# Designing a minibinder for an acyl-CoA thioesterase

A strand edge needs hydrogen-bond partners, while a greasy helix face needs shelter from water. This site on an acyl-CoA thioesterase from Actinomycetota has both, with charged side chains close by, and a 66-residue minibinder has to accommodate them together.

Target sequence: MGGVCSQPAVPQADGWFSWQLRVGFAETDAQRIVHHAEYLVYMEEARCELVRALGVPYKLLEERGVNLVVTRADLIYKAPAVYDDLLRVRTRVGCVRSREVVFEYRIEHADSGRLLVEGVTQHVFVDRDLKAIRAPEWAVSALVHINSD

Starting binder: QYYILVNIDFLSLSKKQRKKFKEDSSKRLLEKFGSPNIYDFMAGVSQEEMDEVFNEAYEKVIKESR

Modelled complex:
Amino acid sequence: MGGVCSQPAVPQADGWFSWQLRVGFAETDAQRIVHHAEYLVYMEEARCELVRALGVPYKLLEERGVNLVVTRADLIYKAPAVYDDLLRVRTRVGCVRSREVVFEYRIEHADSGRLLVEGVTQHVFVDRDLKAIRAPEWAVSALVHINSD
Amino acid sequence: QYYILVNIDFLSLSKKQRKKFKEDSSKRLLEKFGSPNIYDFMAGVSQEEMDEVFNEAYEKVIKESR
């Protein structure tokens, strides 16, 4: 498991990318409810697969001396997930600024489509010394590829 | 519908530290608000009160893991 995702993010007709996971024991408390902070991990894994699908996987960013550092996460919790739920994490690029990129998320029960969590993460492009840098044009081009889906 | 600013430092924790943080934060939620489950009370708790619980749980995990 180790944070490596084995499945790709899949583009959807509505412009979002879809990624799925099965909730395990490790993410839940004694009452089998997913701890609210664990959604950040689900979002991170889905985001990793989104940028891979867009042609700029995190490994490529690192090889080119670039990292994305999360500076803010905003989540709206609507309903809990429990052990063994199949979840769909929908992600998309919200916007890209001079030094920042925003990602948007909707986390749903995969079977029913019930919305559980809405999320937004803010990120800063940094170099290997964790100094803020201007987003490289090759990364911006991949992230802001404008398709009307 | 509830908006909560989640402590992003959780992502920097190891798996062991994450487990400890989750246990401690749930204990603090139970002690302070009467339930370890945020869905039971979060409409009546301010963002500042929620942040305090998670910051204290984070600080404890960092202090104990040093």

Every structure and effect here is computed by comparing modelled interfaces, and none is measured. Each step makes substitutions in the parent, the best design so far.

At the start, binder Y2 and I4 pair their backbones with target Y77 and L75. The binder's first helix lies against the target's helix and strand, while its second helix and the following loop reach toward target H35, H36 and Y77.

## V6F + Y39W

Q: What happens when V6F + Y39W enlarges two binder loop residues?

A: The design ranks lower. Binder V6 nestles against target L40, L75 and Y77, and binder Y39 against target Y77, A79 and P80. The variant has no reliable placement. Crowding is plausible, but either substitution could be responsible.

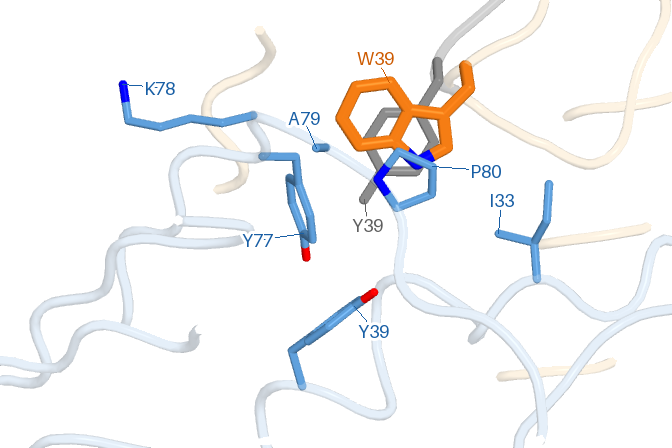
Binder Y39W near target Y77, A79 and P80, with the old side chain gray, the new one orange and target residues blue. These views use one predicted model apiece and draw its polar contacts as dashes; some don't hold up in repeat predictions, and the text doesn't count them.

## P36S

Q: Does P36S, which loosens a binder loop, matter?

A: Predicted binding is essentially unchanged. Proline only grazes target Q31, and serine only grazes D29 and Q31, so there seems little to gain or lose. The parent stays.

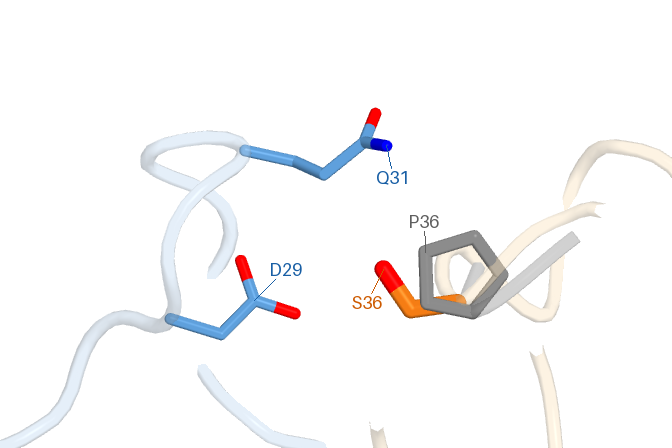
Binder P36S beside target D29 and Q31.

## F10R

Q: How does F10R fare in the binder's first helix?

A: It underperforms in silico. The phenylalanine ring covers target A37, E38 and V41. Arginine could in principle pair with E38, but the model cannot place this variant with confidence. A flexible, charged chain probably covers the nonpolar patch poorly.

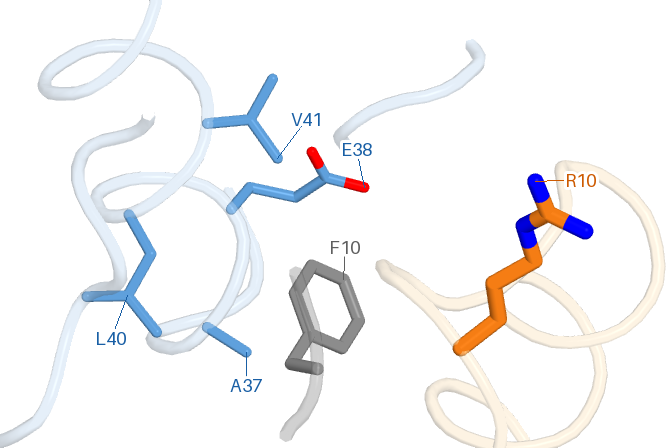
Binder F10R laid onto the parent's pose, near target A37, E38 and V41.

## I8T + L11W

Q: What does I8T + L11W do to the same helix?

A: The pair is predicted to be tolerated, with no clear gain, and is not kept. Binder I8 lies along target V70 through A73, whereas threonine makes no lasting contact. L11 touches target L40, V41 and E44; tryptophan touches L40, E44, V70 and A73 and hydrogen-bonds to the L40 backbone.

Binder F10 also trades target E38 for L40, R18 gains a salt bridge to target E44, and K22 gains a backbone hydrogen bond to target H35. Gains and losses may cancel.

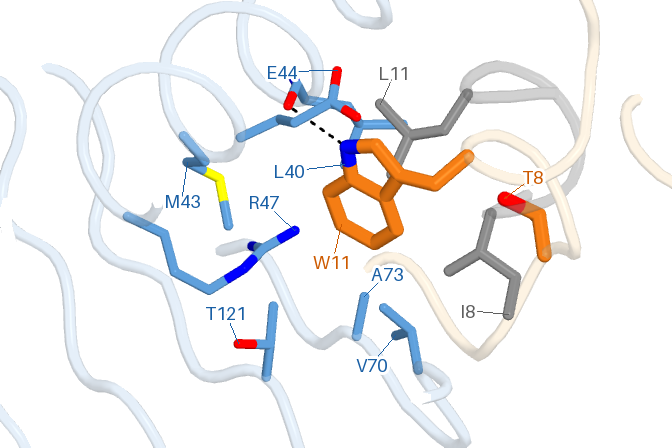
Binder I8T + L11W among target L40, E44, V70 and A73.

## N37L

Q: What comes of making a binder loop greasier with N37L?

A: The design ranks about level with the parent, which stays. Asparagine skims target Q31 and I33, while leucine settles against I33. That nonpolar match is chemically sensible but apparently adds little.

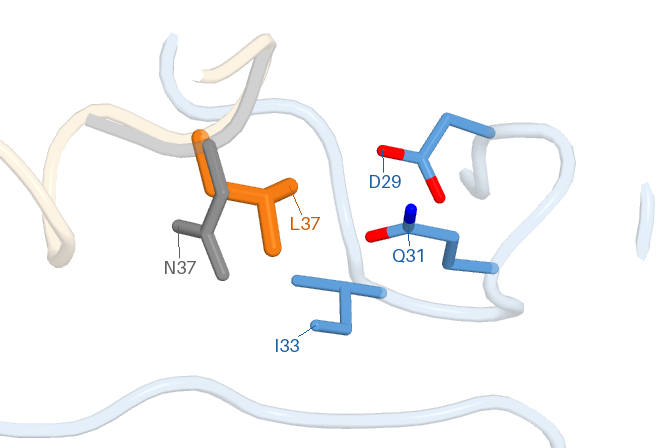
Binder N37L near target Q31 and I33.

## L11I

Q: Can L11I swap one isomer for another in the first helix?

A: The predicted effect is negative. Leucine's fit against target L40, V41 and E44 gives way to an uncertain placement. Isoleucine is just as greasy but branches next to the backbone, which may suit both the helix and this surface less well.

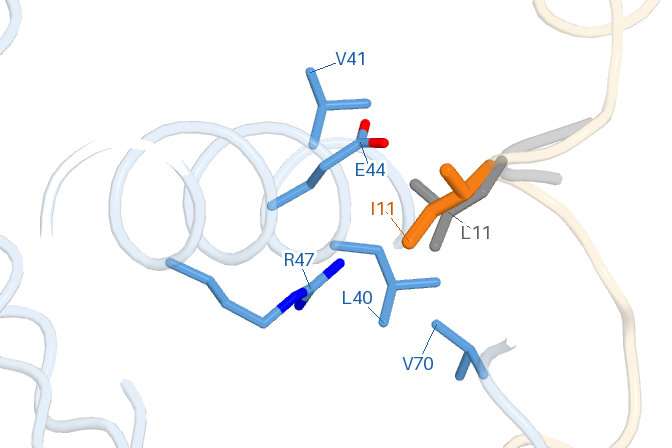
Binder L11I facing target L40, V41 and E44.

## L11H

Q: And L11H, a small polar ring at that position?

A: Predicted binding is reduced, and no dependable complex emerges. Histidine probably replaces leucine poorly against target L40 and V41. Since tryptophan was accommodated alongside I8T, a ring as such is unlikely to be the problem.

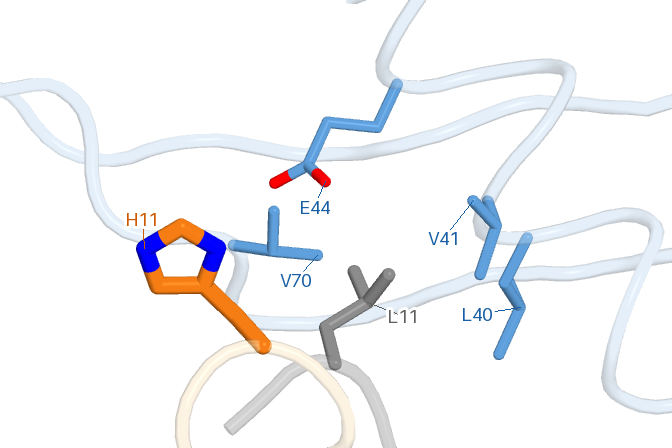
Binder L11H laid onto the parent's pose, near target L40, V41 and E44.

## F10Y

Q: What does one added hydroxyl, F10Y, do in the first helix?

A: It outperforms the parent in silico and is carried forward. Tyrosine keeps the ring's contacts with target A37, E38 and V41 and adds a hydrogen bond to E38. The likely advantage is that one side chain now serves both the nonpolar patch and its acidic rim.

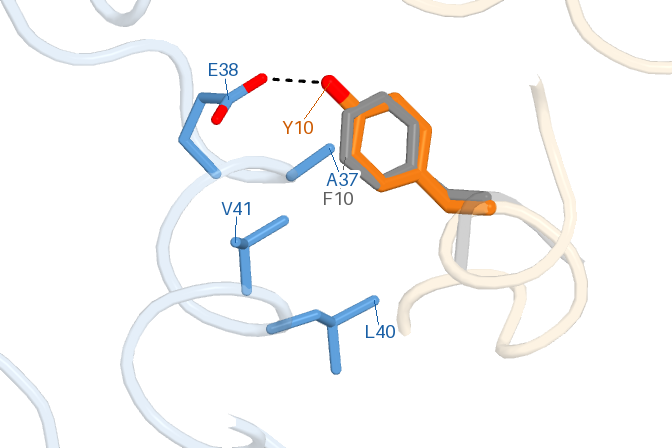
Binder Y10 replacing F10 beside target A37, E38 and V41.

## S25R + N37Q

Q: How do two longer polar side chains, S25R + N37Q, compare?

A: The design ranks far lower. In this parent, S25 in the second helix hydrogen-bonds to target H35, and loop residue N37 rests on target I33. The variant's position is unresolved. Position 37 accepted leucine, which casts suspicion on the bulky arginine, but neither substitution is isolated.

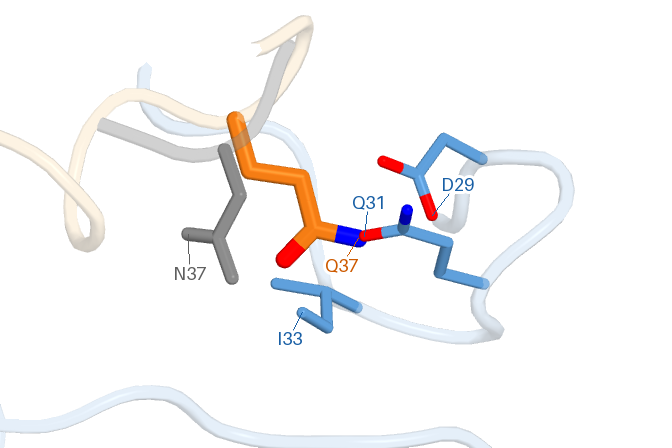
Binder N37Q laid onto the parent's pose, near target Q31 and I33.

## L5P

Q: What follows when L5P puts proline in the binder's strand?

A: The predicted effect is neutral, and the parent stays. Both residues merely brush target A73 and D74. Proline often disrupts strands, but position 5 ends this one and may be spared for that reason.

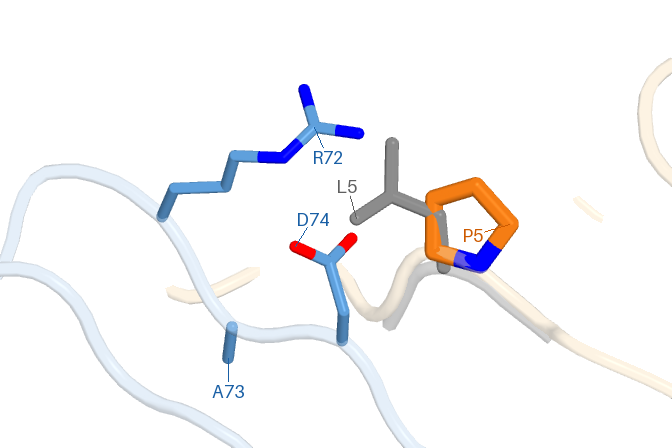
Binder L5P beside target A73 and D74.

## Y3F + L11F

Q: How does Y3F + L11F, with phenylalanine in both strand and helix, perform?

A: The pair is predicted to be damaging. Binder Y3 lies against target D74 and I76, and L11 against L40, V41 and E44, but the variant finds no convincing arrangement. The other lower-ranked changes at position 11 make L11F a suspect, without clearing Y3F.

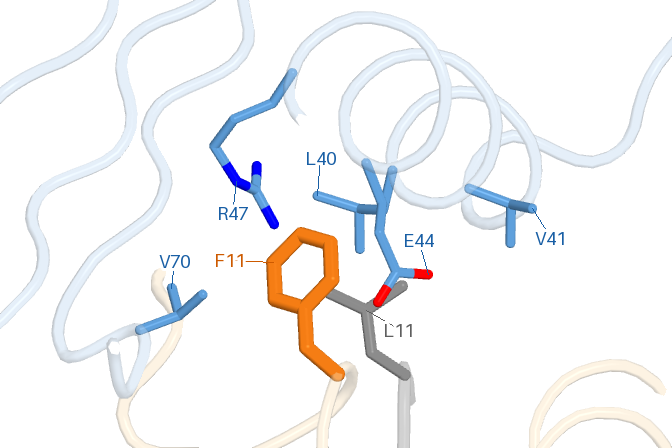
Binder L11F near target L40, V41 and E44.

## V6R

Q: What is the effect of V6R, a charge just past the binder's strand?

A: It is predicted to be tolerated, without displacing the parent. In this parent's model, valine has only a glancing contact with target A73. Arginine ends up near the like charge of target R72, and the contacts do not explain why this costs so little.

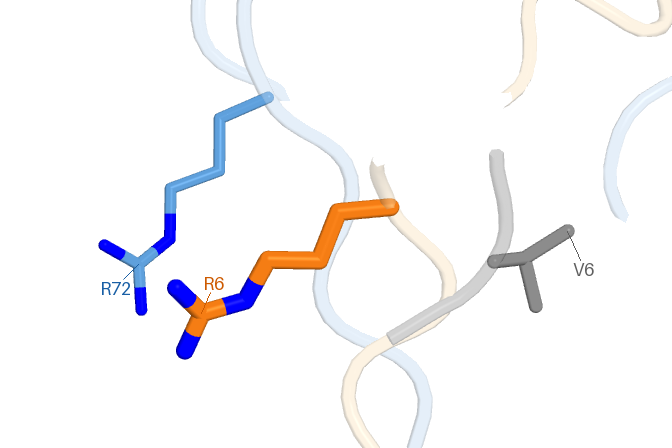
Binder V6R near target R72, with the old binder laid onto the new pose.

## I8W + Y10L

Q: What if I8W + Y10L moves the aromatic bulk along the first helix?

A: Predicted binding is sharply reduced, with no trustworthy placement. The parent's I8 follows target V70 through A73, while Y10 covers A37, E38 and V41. Tryptophan may crowd the strand, and leucine cannot make tyrosine's hydrogen bond to E38. Their shares cannot be separated.

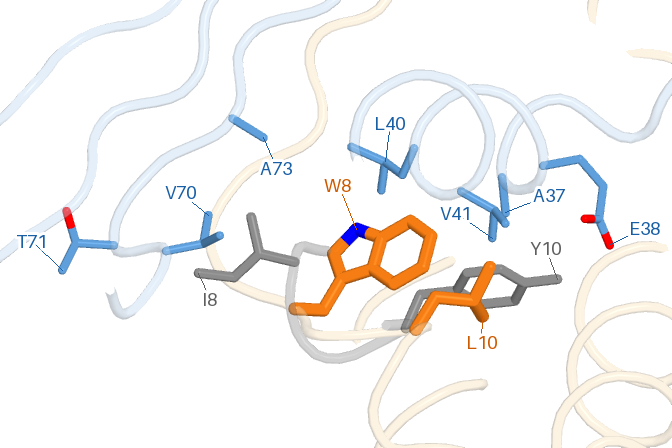
Binder I8W + Y10L near target A37, E38, V41, V70 and A73.

## L5Q

Q: How does L5Q, an amide at the end of the binder's strand, fare?

A: Predicted binding is improved, and this becomes the parent. Leucine hardly reaches target A73 and D74, whereas glutamine lies along R72 and hydrogen-bonds to it. Further hydrogen bonds join binder Q1 to target K78, binder Y3 to target R72, and the backbones of binder V6 and target A73. A polar partner for R72 seems to tighten the whole strand pairing.

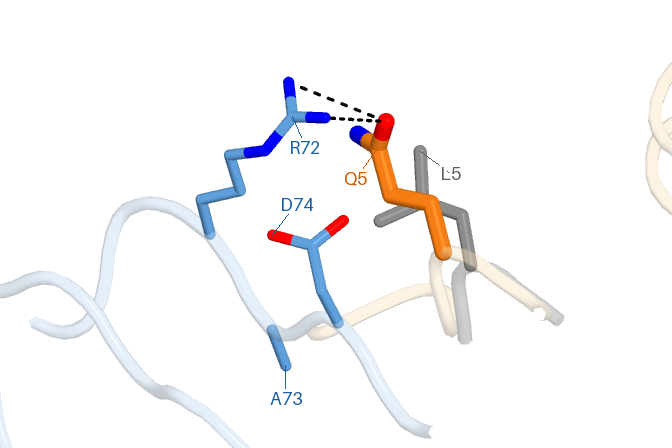
Binder L5Q beside target R72, A73 and D74.

## Y10E

Q: What happens with an acid in the first helix, Y10E?

A: The predicted effect is strongly negative, and the binding geometry becomes uncertain. Glutamate gives up the ring over target A37 and V41 and would bring negative charge toward E38, tyrosine's hydrogen-bond partner. With arginine also ranking lower, this position appears to favor an uncharged aromatic.

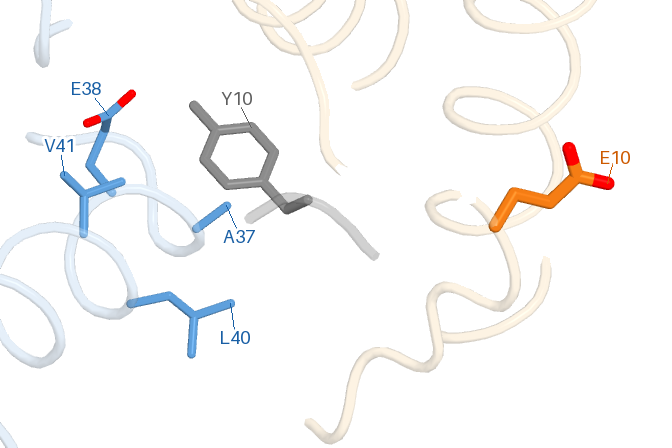
Binder Y10E laid onto the parent's pose, near target A37, E38 and V41.

## F54T

Q: Does shrinking a third-helix residue with F54T make a difference?

A: The ranking is about the same, so the parent stays. Phenylalanine leans on target H36, which threonine scarcely reaches. Binder Y3 exchanges hydrogen bonds to target R72 and D74 for contacts with L75 and V120, and Y2 loses its backbone bond to target Y77. The H36 contact looks dispensable.

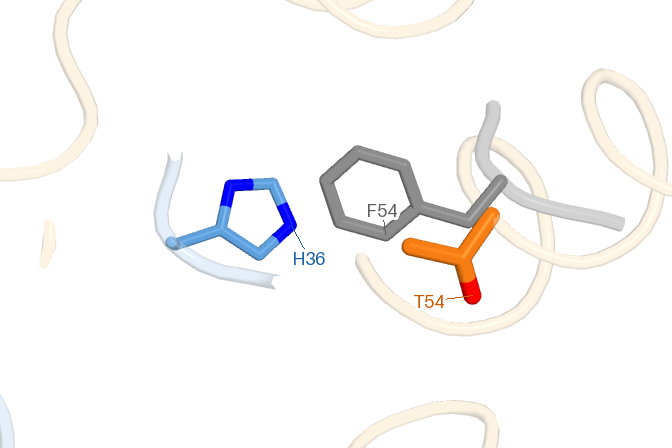
Binder F54T next to target H36.

## K22D

Q: What does a charge reversal, K22D, do in the second helix?

A: It underperforms badly in silico. Lysine forms a salt bridge with target E38, lies against H35 and hydrogen-bonds to the A26 backbone. With aspartate, the model settles on no clear complex. The short acid cannot donate that bond and probably repels E38.

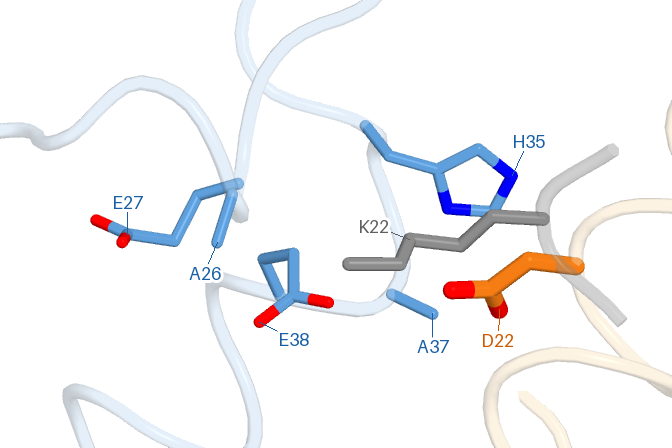
Binder K22D near target A26, H35 and E38.

## Y3K

Q: How does Y3K, trading a ring for a charge in the binder's strand, compare?

A: It ranks far higher and is carried forward. Tyrosine hydrogen-bonds to target R72 and D74, while lysine instead rests against I76. Binder Y39 gains a hydrogen bond to the target A79 backbone but leaves I33, and binder F54 leaves target H36.

These contacts do not explain so large a gain. Lysine's charge might complement nearby D74, though no salt bridge is seen.

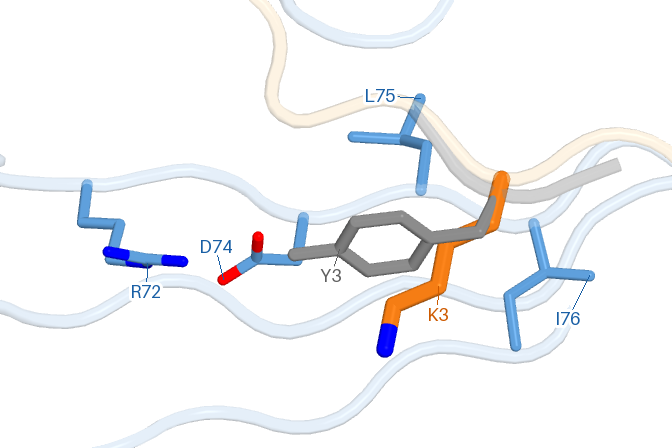
Binder Y3K near target R72, D74 and I76.

## Y2L + S25N

Q: What does Y2L + S25N do, altering the strand and second helix together?

A: The pair is predicted to be advantageous and is kept. Leucine preserves tyrosine's backbone pairing with target Y77, and asparagine preserves serine's hydrogen bond to target H35. Binder Y39 returns to target I33 and loses its bond to A79. The contacts give no clear reason for the gain, and neither substitution can claim it alone.

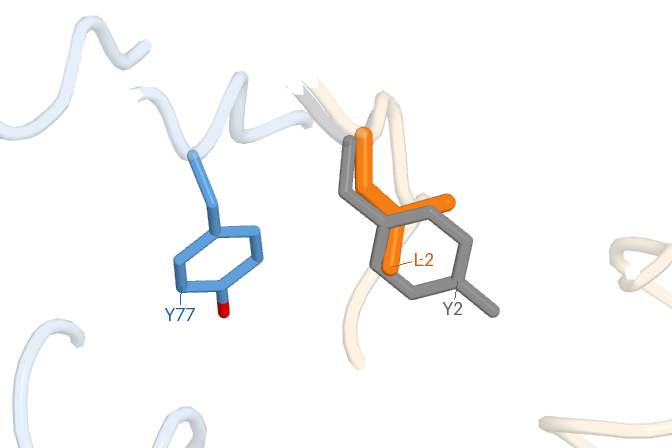
Binder Y2L beside target Y77.

## What this target wants from a binder

The best design carries Y2L + Y3K + Q5 in place of L5, together with F10Y + S25N. It ranks far higher than the start, and its interface is modelled with confidence.

Final binder: QLKIQVNIDYLSLSKKQRKKFKEDNSKRLLEKFGSPNIYDFMAGVSQEEMDEVFNEAYEKVIKESR

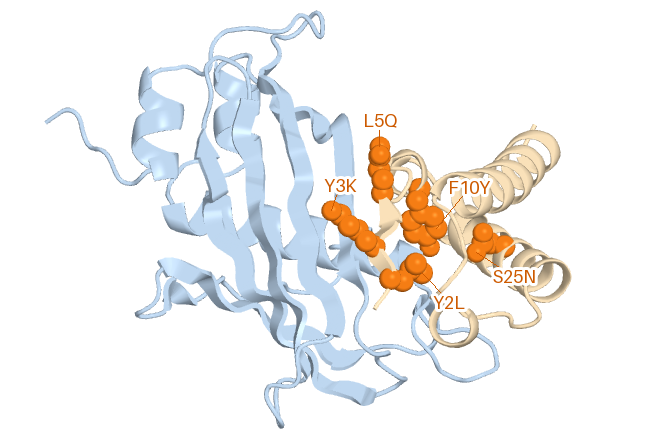
The final complex, with the target pale blue, the binder pale orange and side chains that differ from the start as orange spheres.

The predictions favor a strand whose backbone pairs at binder positions 2, 4 and 6 with target Y77, L75 and A73. Along it, they prefer lysine at 3, against target I76, and glutamine at 5, bonded to target R72.

In the first helix, they favor tyrosine at 10 and leucine at 11 over the target's A37, L40 and V41 patch, with the tyrosine hydroxyl reaching E38. Binder I8 lines the target strand. The second helix supplies lysine at 22 for target E38 and a compact polar residue at 25 for target H35. Binder I38, Y39 and M42 add nonpolar cover around target H36, Y77 and P80, though none is tested alone.

The predictions argue against either charge at binder position 10, isoleucine or histidine at 11, and an acid at 22. Extra bulk at 8, 25 or 39 is suspect only from paired substitutions. Positions 36, 37 and 54 appear more forgiving.